# Mutating a nanobody against a DUF4253 domain-containing protein

The starting design was a 116-residue nanobody (VHH) modelled against a DUF4253 domain-containing protein from Pseudomonadota. All structures and binding effects described here were computed rather than measured.

Target sequence: MTPLDRITERVSRLGHPDKPGTPRPLLTVDEFFEGNVEVGSIGCNLDGAPGPGAFHNLFRTIAQRPDVEDIRVQITAFDCPEWPFSDTVYIMTSATPEEVATWFPKHLKPDETWTGFVDQPYEPYQVPRETRPVACWWD

Starting nanobody: EVQLQASGGGLVQAGGSLRLSCAASRSLTSFRTMGWYRQAPGKQRELVASITRFGLITYPDSVKGRFAISRDNAENTVYLQMNSLKPEDTAVYYCNTVRMSGEEFWGQGTQVTVSS

Structure prediction before any mutation:
Amino acid sequence: MTPLDRITERVSRLGHPDKPGTPRPLLTVDEFFEGNVEVGSIGCNLDGAPGPGAFHNLFRTIAQRPDVEDIRVQITAFDCPEWPFSDTVYIMTSATPEEVATWFPKHLKPDETWTGFVDQPYEPYQVPRETRPVACWWD
Amino acid sequence: EVQLQASGGGLVQAGGSLRLSCAASRSLTSFRTMGWYRQAPGKQRELVASITRFGLITYPDSVKGRFAISRDNAENTVYLQMNSLKPEDTAVYYCNTVRMSGEEFWGQGTQVTVSS
Repeated sequence: MTPLDRITERVSRLGHPDKPGTPRPLLTVDEFFEGNVEVGSIGCNLDGAPGPGAFHNLFRTIAQRPDVEDIRVQITAFDCPEWPFSDTVYIMTSATPEEVATWFPKHLKPDETWTGFVDQPYEPYQVPRETRPVACWWD
Repeated sequence: EVQLQASGGGLVQAGGSLRLSCAASRSLTSFRTMGWYRQAPGKQRELVASITRFGLITYPDSVKGRFAISRDNAENTVYLQMNSLKPEDTAVYYCNTVRMSGEEFWGQGTQVTVSS
């Protein structure tokens, strides 16, 4: 089963992606990035058109921090058959949104960071103890 | 800074219809929620309709079945179609957007007056 097949199967278990109210997947870093060569699947409006490999390497590095317990990639849209699109990554950390923003090099920096999930349905997820979700969002 | 320009208000007879428009200065995809609120003199501002970026729509019972919210992402515009208008719908109508981070922005409002 290819990585894209795994994502597609996971999405279909949540319901039809175009139906309002269908829960959004929260993929692990490896689930979203393994096999992902689709430029624009994340950070599509960033200067220099960074590829998903740059984000993959960065999130692997961030995941090694002692104050980071987990990282989850929200799937935002399913309209591209090559790879699903994400505009939001949640880092489960005790760090502030301002600190988290400093972890990104300039060319990968999110447009906004904040604490908390957006008020919308997601697949079930238990936030690790002593952390909060810090959202990183790219326009 | 997000700027919201609401229009389409006016005077209409009971039973009539109006369509409100709200043009945003930013792509609608940058907002988690878009909506319409209203405020009649001496009353608190109340929700009339909201739509999330994933298309989930909410209406209070007072307007359900009569009002419809929609959006046009290509035109960065949110609409409120108001049908079967009643004098009780008389108010200033405000469009509202909420950025992904939770920051709210409000339009100036447009007056809707429904005569009996």

Residues are numbered sequentially along each chain, not by an antibody scheme. In CDR1, S30 and R32 rested against target W137 and V118, respectively. In CDR2, R53 and F54 met a largely polar patch that included target R24 and D87. In CDR3, R99 and S101 bonded to target E112, while M100 lay on a hydrophobic surface around target W114.

Each variant was compared with the template, meaning the best design up to that point. All mutations were in the nanobody.

## 1. F54W/S101A

F54 lay against target R24, T76 and Q120, while S101 hydrogen-bonded to target E112 and touched W114. The pair of mutations was predicted to be very harmful, and the variant could not be placed reliably on the target. Tryptophan added bulk and alanine removed a hydroxyl, but this variant could not separate their effects.

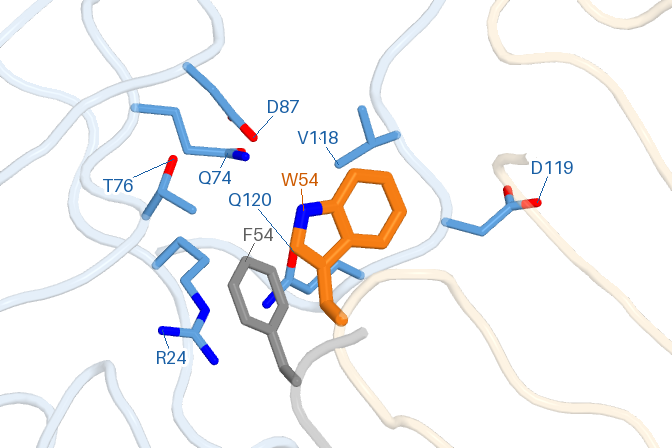
F54W near target R24, T76 and Q120, with the old side chain in gray, the new one in orange and target residues in blue. Each close-up shows one of several predicted models, with close polar atoms joined by dashes; some don't hold up in repeat predictions, and the text doesn't count them.

## 2. R99K/S101Y

Both original residues engaged target E112, R99 through a salt bridge and S101 through a hydrogen bond. The prediction was strongly harmful, with no dependable binding mode. Lysine kept the charge but may have lacked arginine's reach, or tyrosine may have crowded target W114.

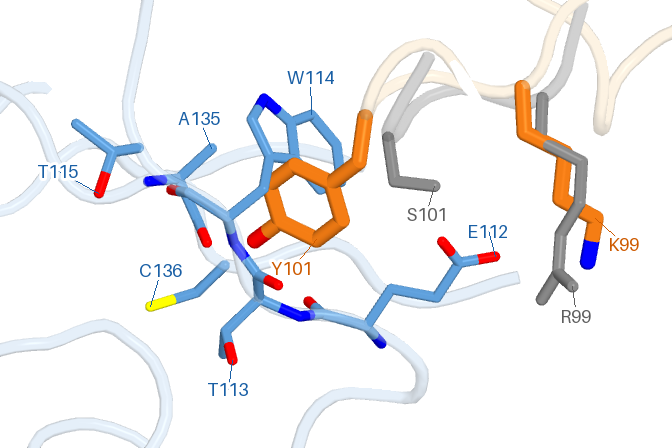
R99K/S101Y overlaid on the template's pose near target E112 and W114.

## 3. F54Y/G55R

F54 contacted target R24, T76 and Q120, and G55 only grazed target P20. These mutations were predicted to do severe harm, leaving the nanobody's position uncertain. The added hydroxyl, the loss of glycine's flexibility or a positive charge near target R24 could each have contributed.

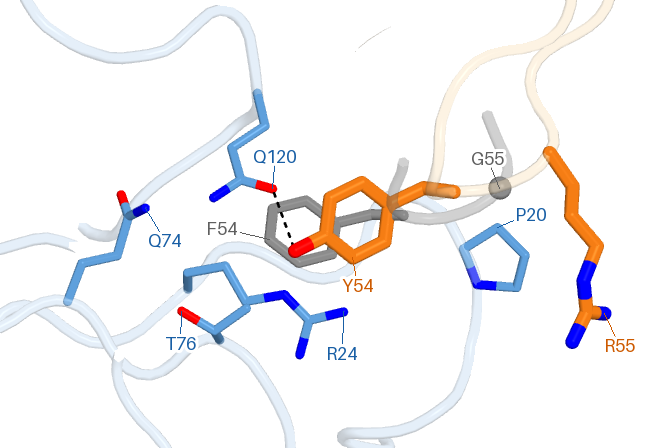
F54Y/G55R with target P20, R24, T76 and Q120.

## 4. R99T/S101T

Threonine replaced both CDR3 residues that bonded to target E112. Large harm was predicted, and no credible complex emerged. Threonine could not supply the salt bridge at 99, and its branching may have fitted poorly at 101.

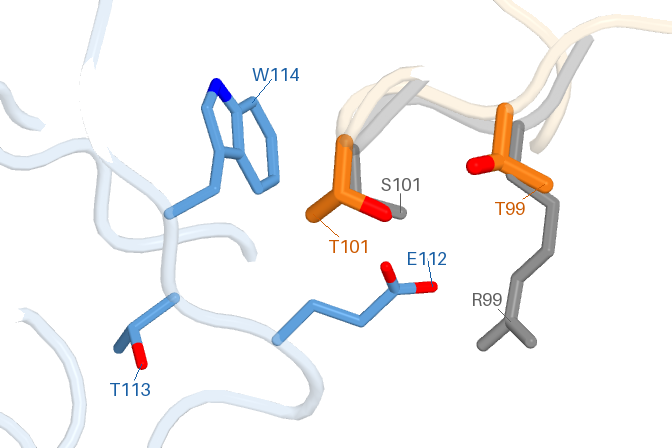
R99T/S101T superimposed on the template's pose beside target E112 and W114.

## 5. M100F/S101T

M100 nestled against target W114, V118 and W137, next to the hydrogen bond from S101 to target E112. The combination was predicted to be highly harmful and yielded no reliable pose. A rigid ring beside a branched residue may have suited this surface less well than flexible methionine and small serine.

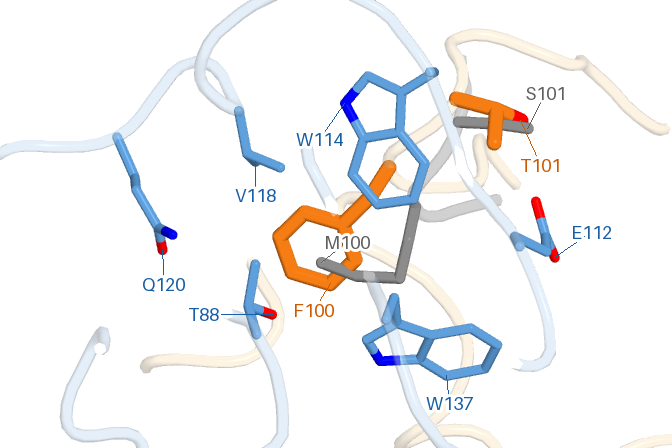
M100F/S101T overlaid on the template's pose among target E112, W114, V118 and W137.

## 6. R53I

R53 formed a hydrogen bond with target Q74 and a salt bridge with D87. This single mutation was predicted to be very harmful, and the binding mode became uncertain. Isoleucine could form neither bond, suggesting that this polar site needed a long, charged partner.

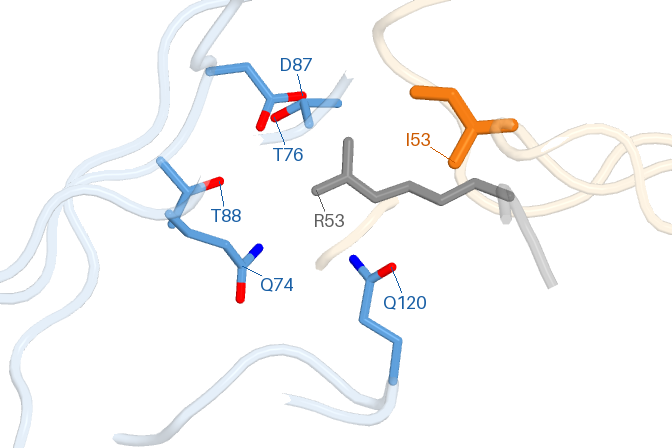
R53I near target Q74 and D87.

## 7. R32N

R32 leaned on target V118. Asparagine was predicted to be harmful here, although the complex remained well defined. N32 kept the V118 contact and hydrogen-bonded to the backbone of target D119, while the bond from S101 to target E112 disappeared. Arginine's length or charge may have mattered near this acidic loop, but the contacts did not establish a cause.

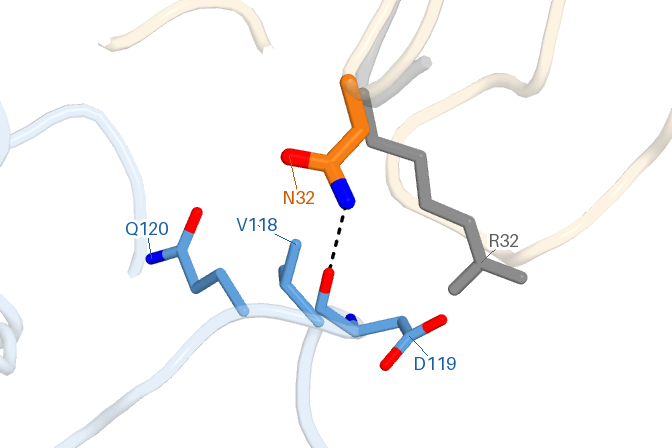
R32N beside target V118, D119 and Q120.

## 8. M100L

M100 covered target W114, V118 and W137. The prediction classed leucine as harmful. L100 touched the same residues, but S101 again lost its hydrogen bond to target E112. Branched leucine may have fitted the tryptophans less closely than methionine, a difference the contacts alone did not reveal.

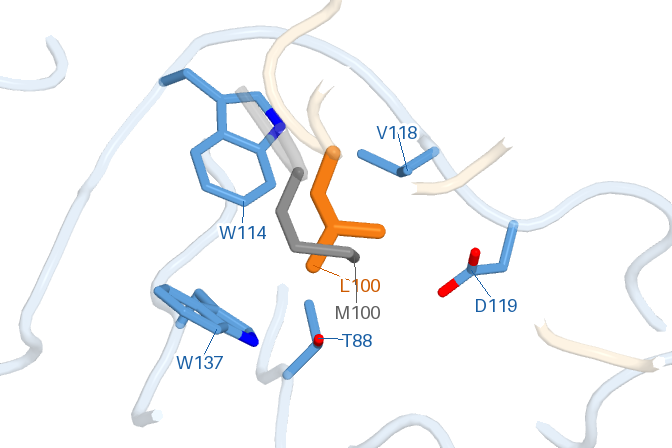
L100 in place of M100, against target W114, V118 and W137.

## 9. R99E

R99 supplied the salt bridge to target E112. Reversing its charge was predicted to be severely harmful, and no trustworthy pose was found. Repulsion between the two glutamates was the likely reason, consistent with the earlier variants that replaced R99.

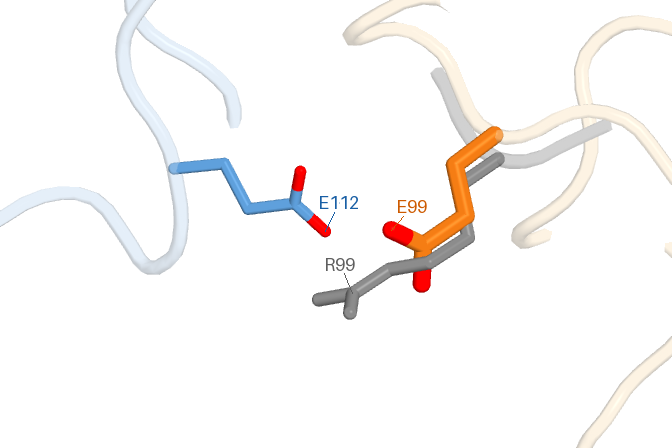
R99E superimposed on the template's pose near target E112.

## 10. R53K/F54Y

R53 bonded to target Q74 and D87, and F54 rested on target R24, T76 and Q120. These two conservative mutations were together predicted to be harmful.

The nanobody shifted, bringing K53 against target W137. Y54 hydrogen-bonded to target D87 and touched T76, V118 and Q120. R32 traded its contact with target V118 for a salt bridge to D119, S101 gained a backbone hydrogen bond to target E112, and S30 left target W137. The new bonds apparently did not compensate for the original CDR2 arrangement.

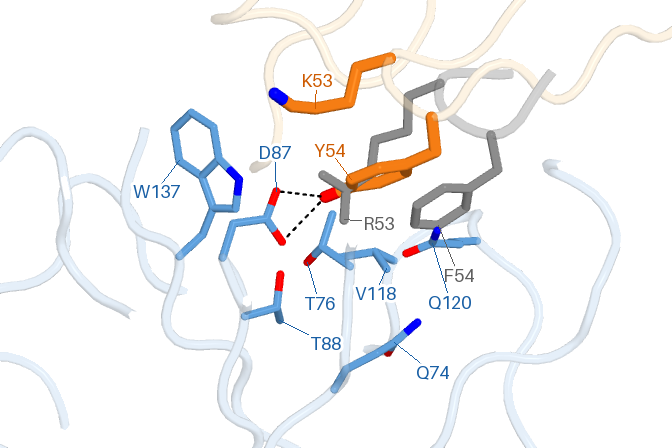
R53K/F54Y with target Q74, T76, D87 and W137.

## 11. F54S/M100I

F54 lay on target R24, T76 and Q120, and M100 on target W114, V118 and W137. Changing both was predicted to be very harmful, with no convincing placement of the nanobody. Serine removed the ring and isoleucine introduced branching, so packing may have suffered in both loops.

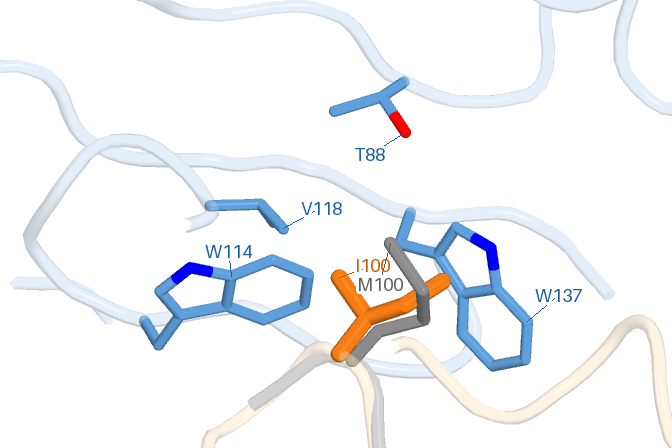
M100I overlaid on the template's pose near target W114, V118 and W137.

## 12. G55D/L56I

G55 and L56 each made only glancing contact with target P20. The pair was predicted to be helpful and became the new template. D55 still just brushed P20, whereas I56 settled against target P20 and G21. Closer packing on this loop was a plausible reason, although aspartate might also have complemented target R24 at a distance. Neither mutation was tested alone.

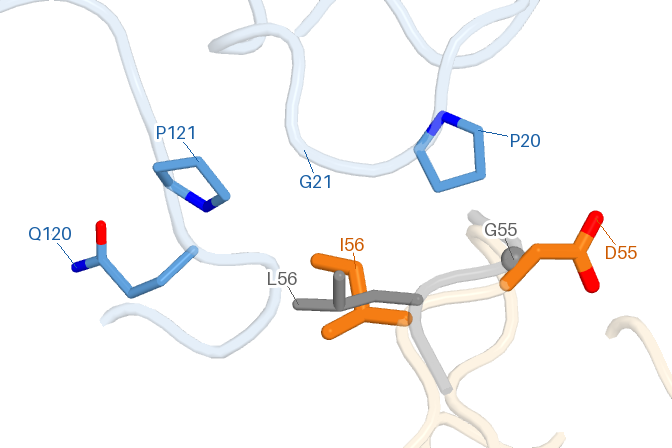
G55D/L56I beside target P20 and G21.

## 13. F54H

In the new template, F54 touched target R24, T76 and D119. Histidine proved harmful in the prediction. H54 kept its contact with R24 and hydrogen-bonded to D119 but no longer reached T76, while M100 regained contact with target V118. The smaller, more polar ring probably filled the site less well.

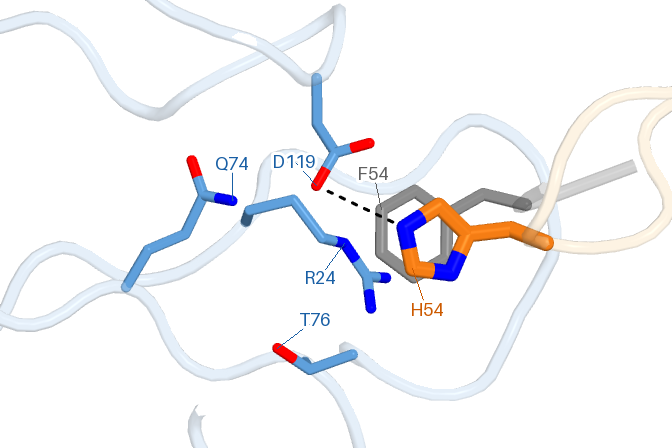
F54H among target R24, T76 and D119.

## 14. S30W/M100F

S30 now only skimmed target W137, and M100 lay against target W114 and W137. The two aromatic replacements were predicted to be highly harmful and left the complex poorly defined. Either ring might have crowded the surface around W137, and M100F had now appeared in two variants without a reliable pose.

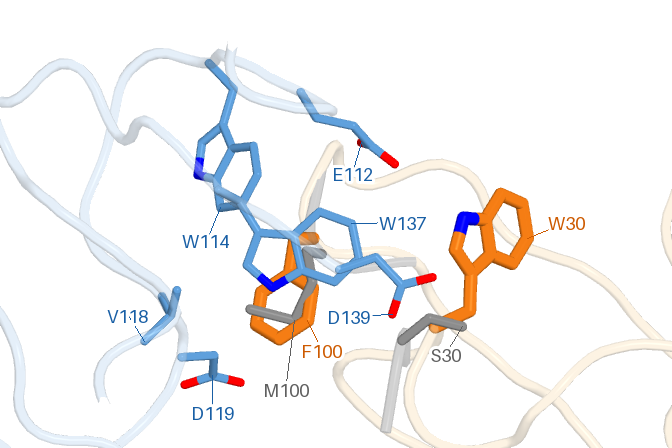
S30W/M100F near target W114 and W137.

## 15. R99Y/S101H

R99 paired with target E112, while S101 touched target W114 and bonded to E112 through both backbone and side chain. The predicted effect was very harmful, with no dependable pose. Loss of the salt bridge, extra bulk at 101 or both could have been responsible.

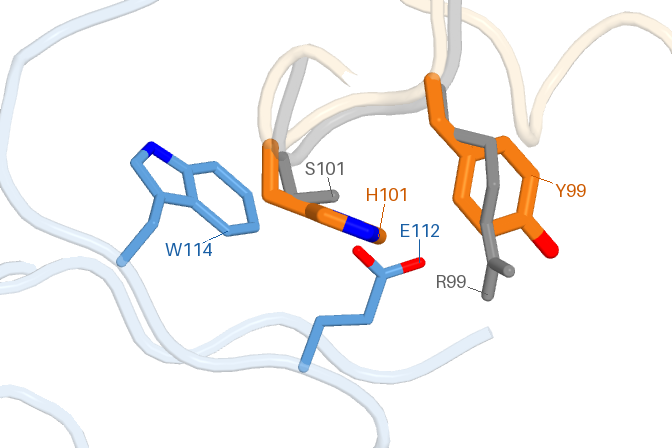
R99Y/S101H superimposed on the template's pose beside target E112 and W114.

## 16. R26S/F54R

R26 in CDR1 had no consistent contact with the target, whereas F54 met target R24, T76 and D119. Severe harm was predicted, and the nanobody's placement was again uncertain. Swapping the ring for a positive charge beside R24 seemed the likelier cause, though an indirect effect of R26S could not be excluded.

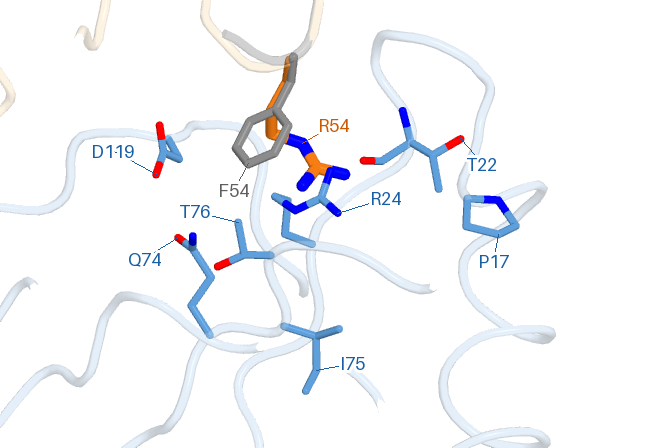
F54R overlaid on the template's pose near target R24, T76 and D119.

## 17. S101A

S101 made two hydrogen bonds to target E112 and touched W114. Alanine alone was predicted to be helpful and was carried forward. A101 retained the W114 contact without either bond, suggesting that a small nonpolar group suited the tryptophan better than a hydroxyl did.

The loss of serine's hydrogen bond was therefore unlikely to explain variants 7 and 8 by itself. The result also pointed to F54W as the liability in variant 1, although the templates differed.

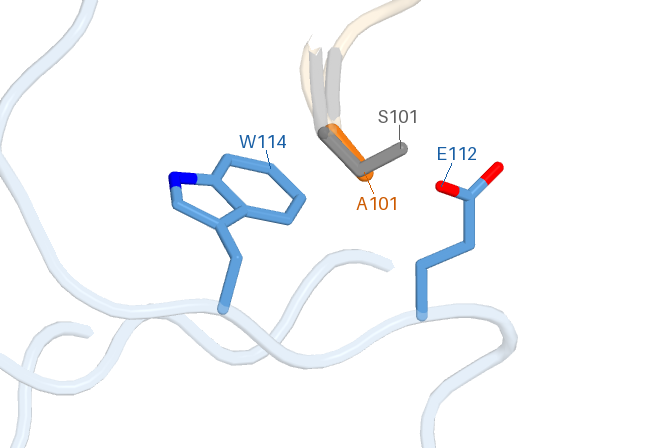
S101A beside target E112 and W114.

## The final design and what the target favors

The best design carried G55D/L56I/S101A. It was predicted to be a large improvement on the start, and its interface was modelled with confidence.

Final nanobody: EVQLQASGGGLVQAGGSLRLSCAASRSLTSFRTMGWYRQAPGKQRELVASITRFDIITYPDSVKGRFAISRDNAENTVYLQMNSLKPEDTAVYYCNTVRMAGEEFWGQGTQVTVSS

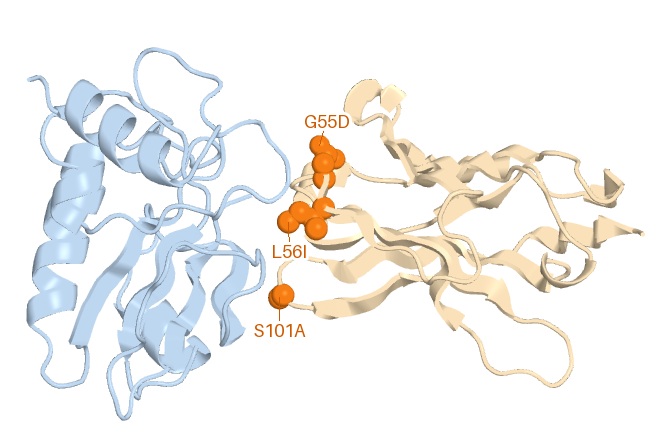
The final complex, with the target in pale blue, the nanobody in pale orange and the mutated side chains as orange spheres.

The predictions favored two arginines facing acidic target residues: R53, which bridged to D87 and D119 in the final design, and R99, which bridged to E112. They also favored phenylalanine at 54 against target R24, T76 and D119, flexible methionine at 100 across target W114 and W137, and small, nonpolar alanine at 101 beside W114. At the edges, R32 was preferred to asparagine on target V118, and D55 and I56 were favored as a pair on target P20 and G21.

The predictions argued against removing the positive charge at 53 or 99, making 54 more polar, or introducing branching at 100. Larger residues at 101, lysine at 53 or 99, and aromatic rings at 30 or 100 also fared poorly, but were tested only in combinations. Across these variants, close fit and the arginine salt bridges appeared to matter more than additional hydrogen bonds.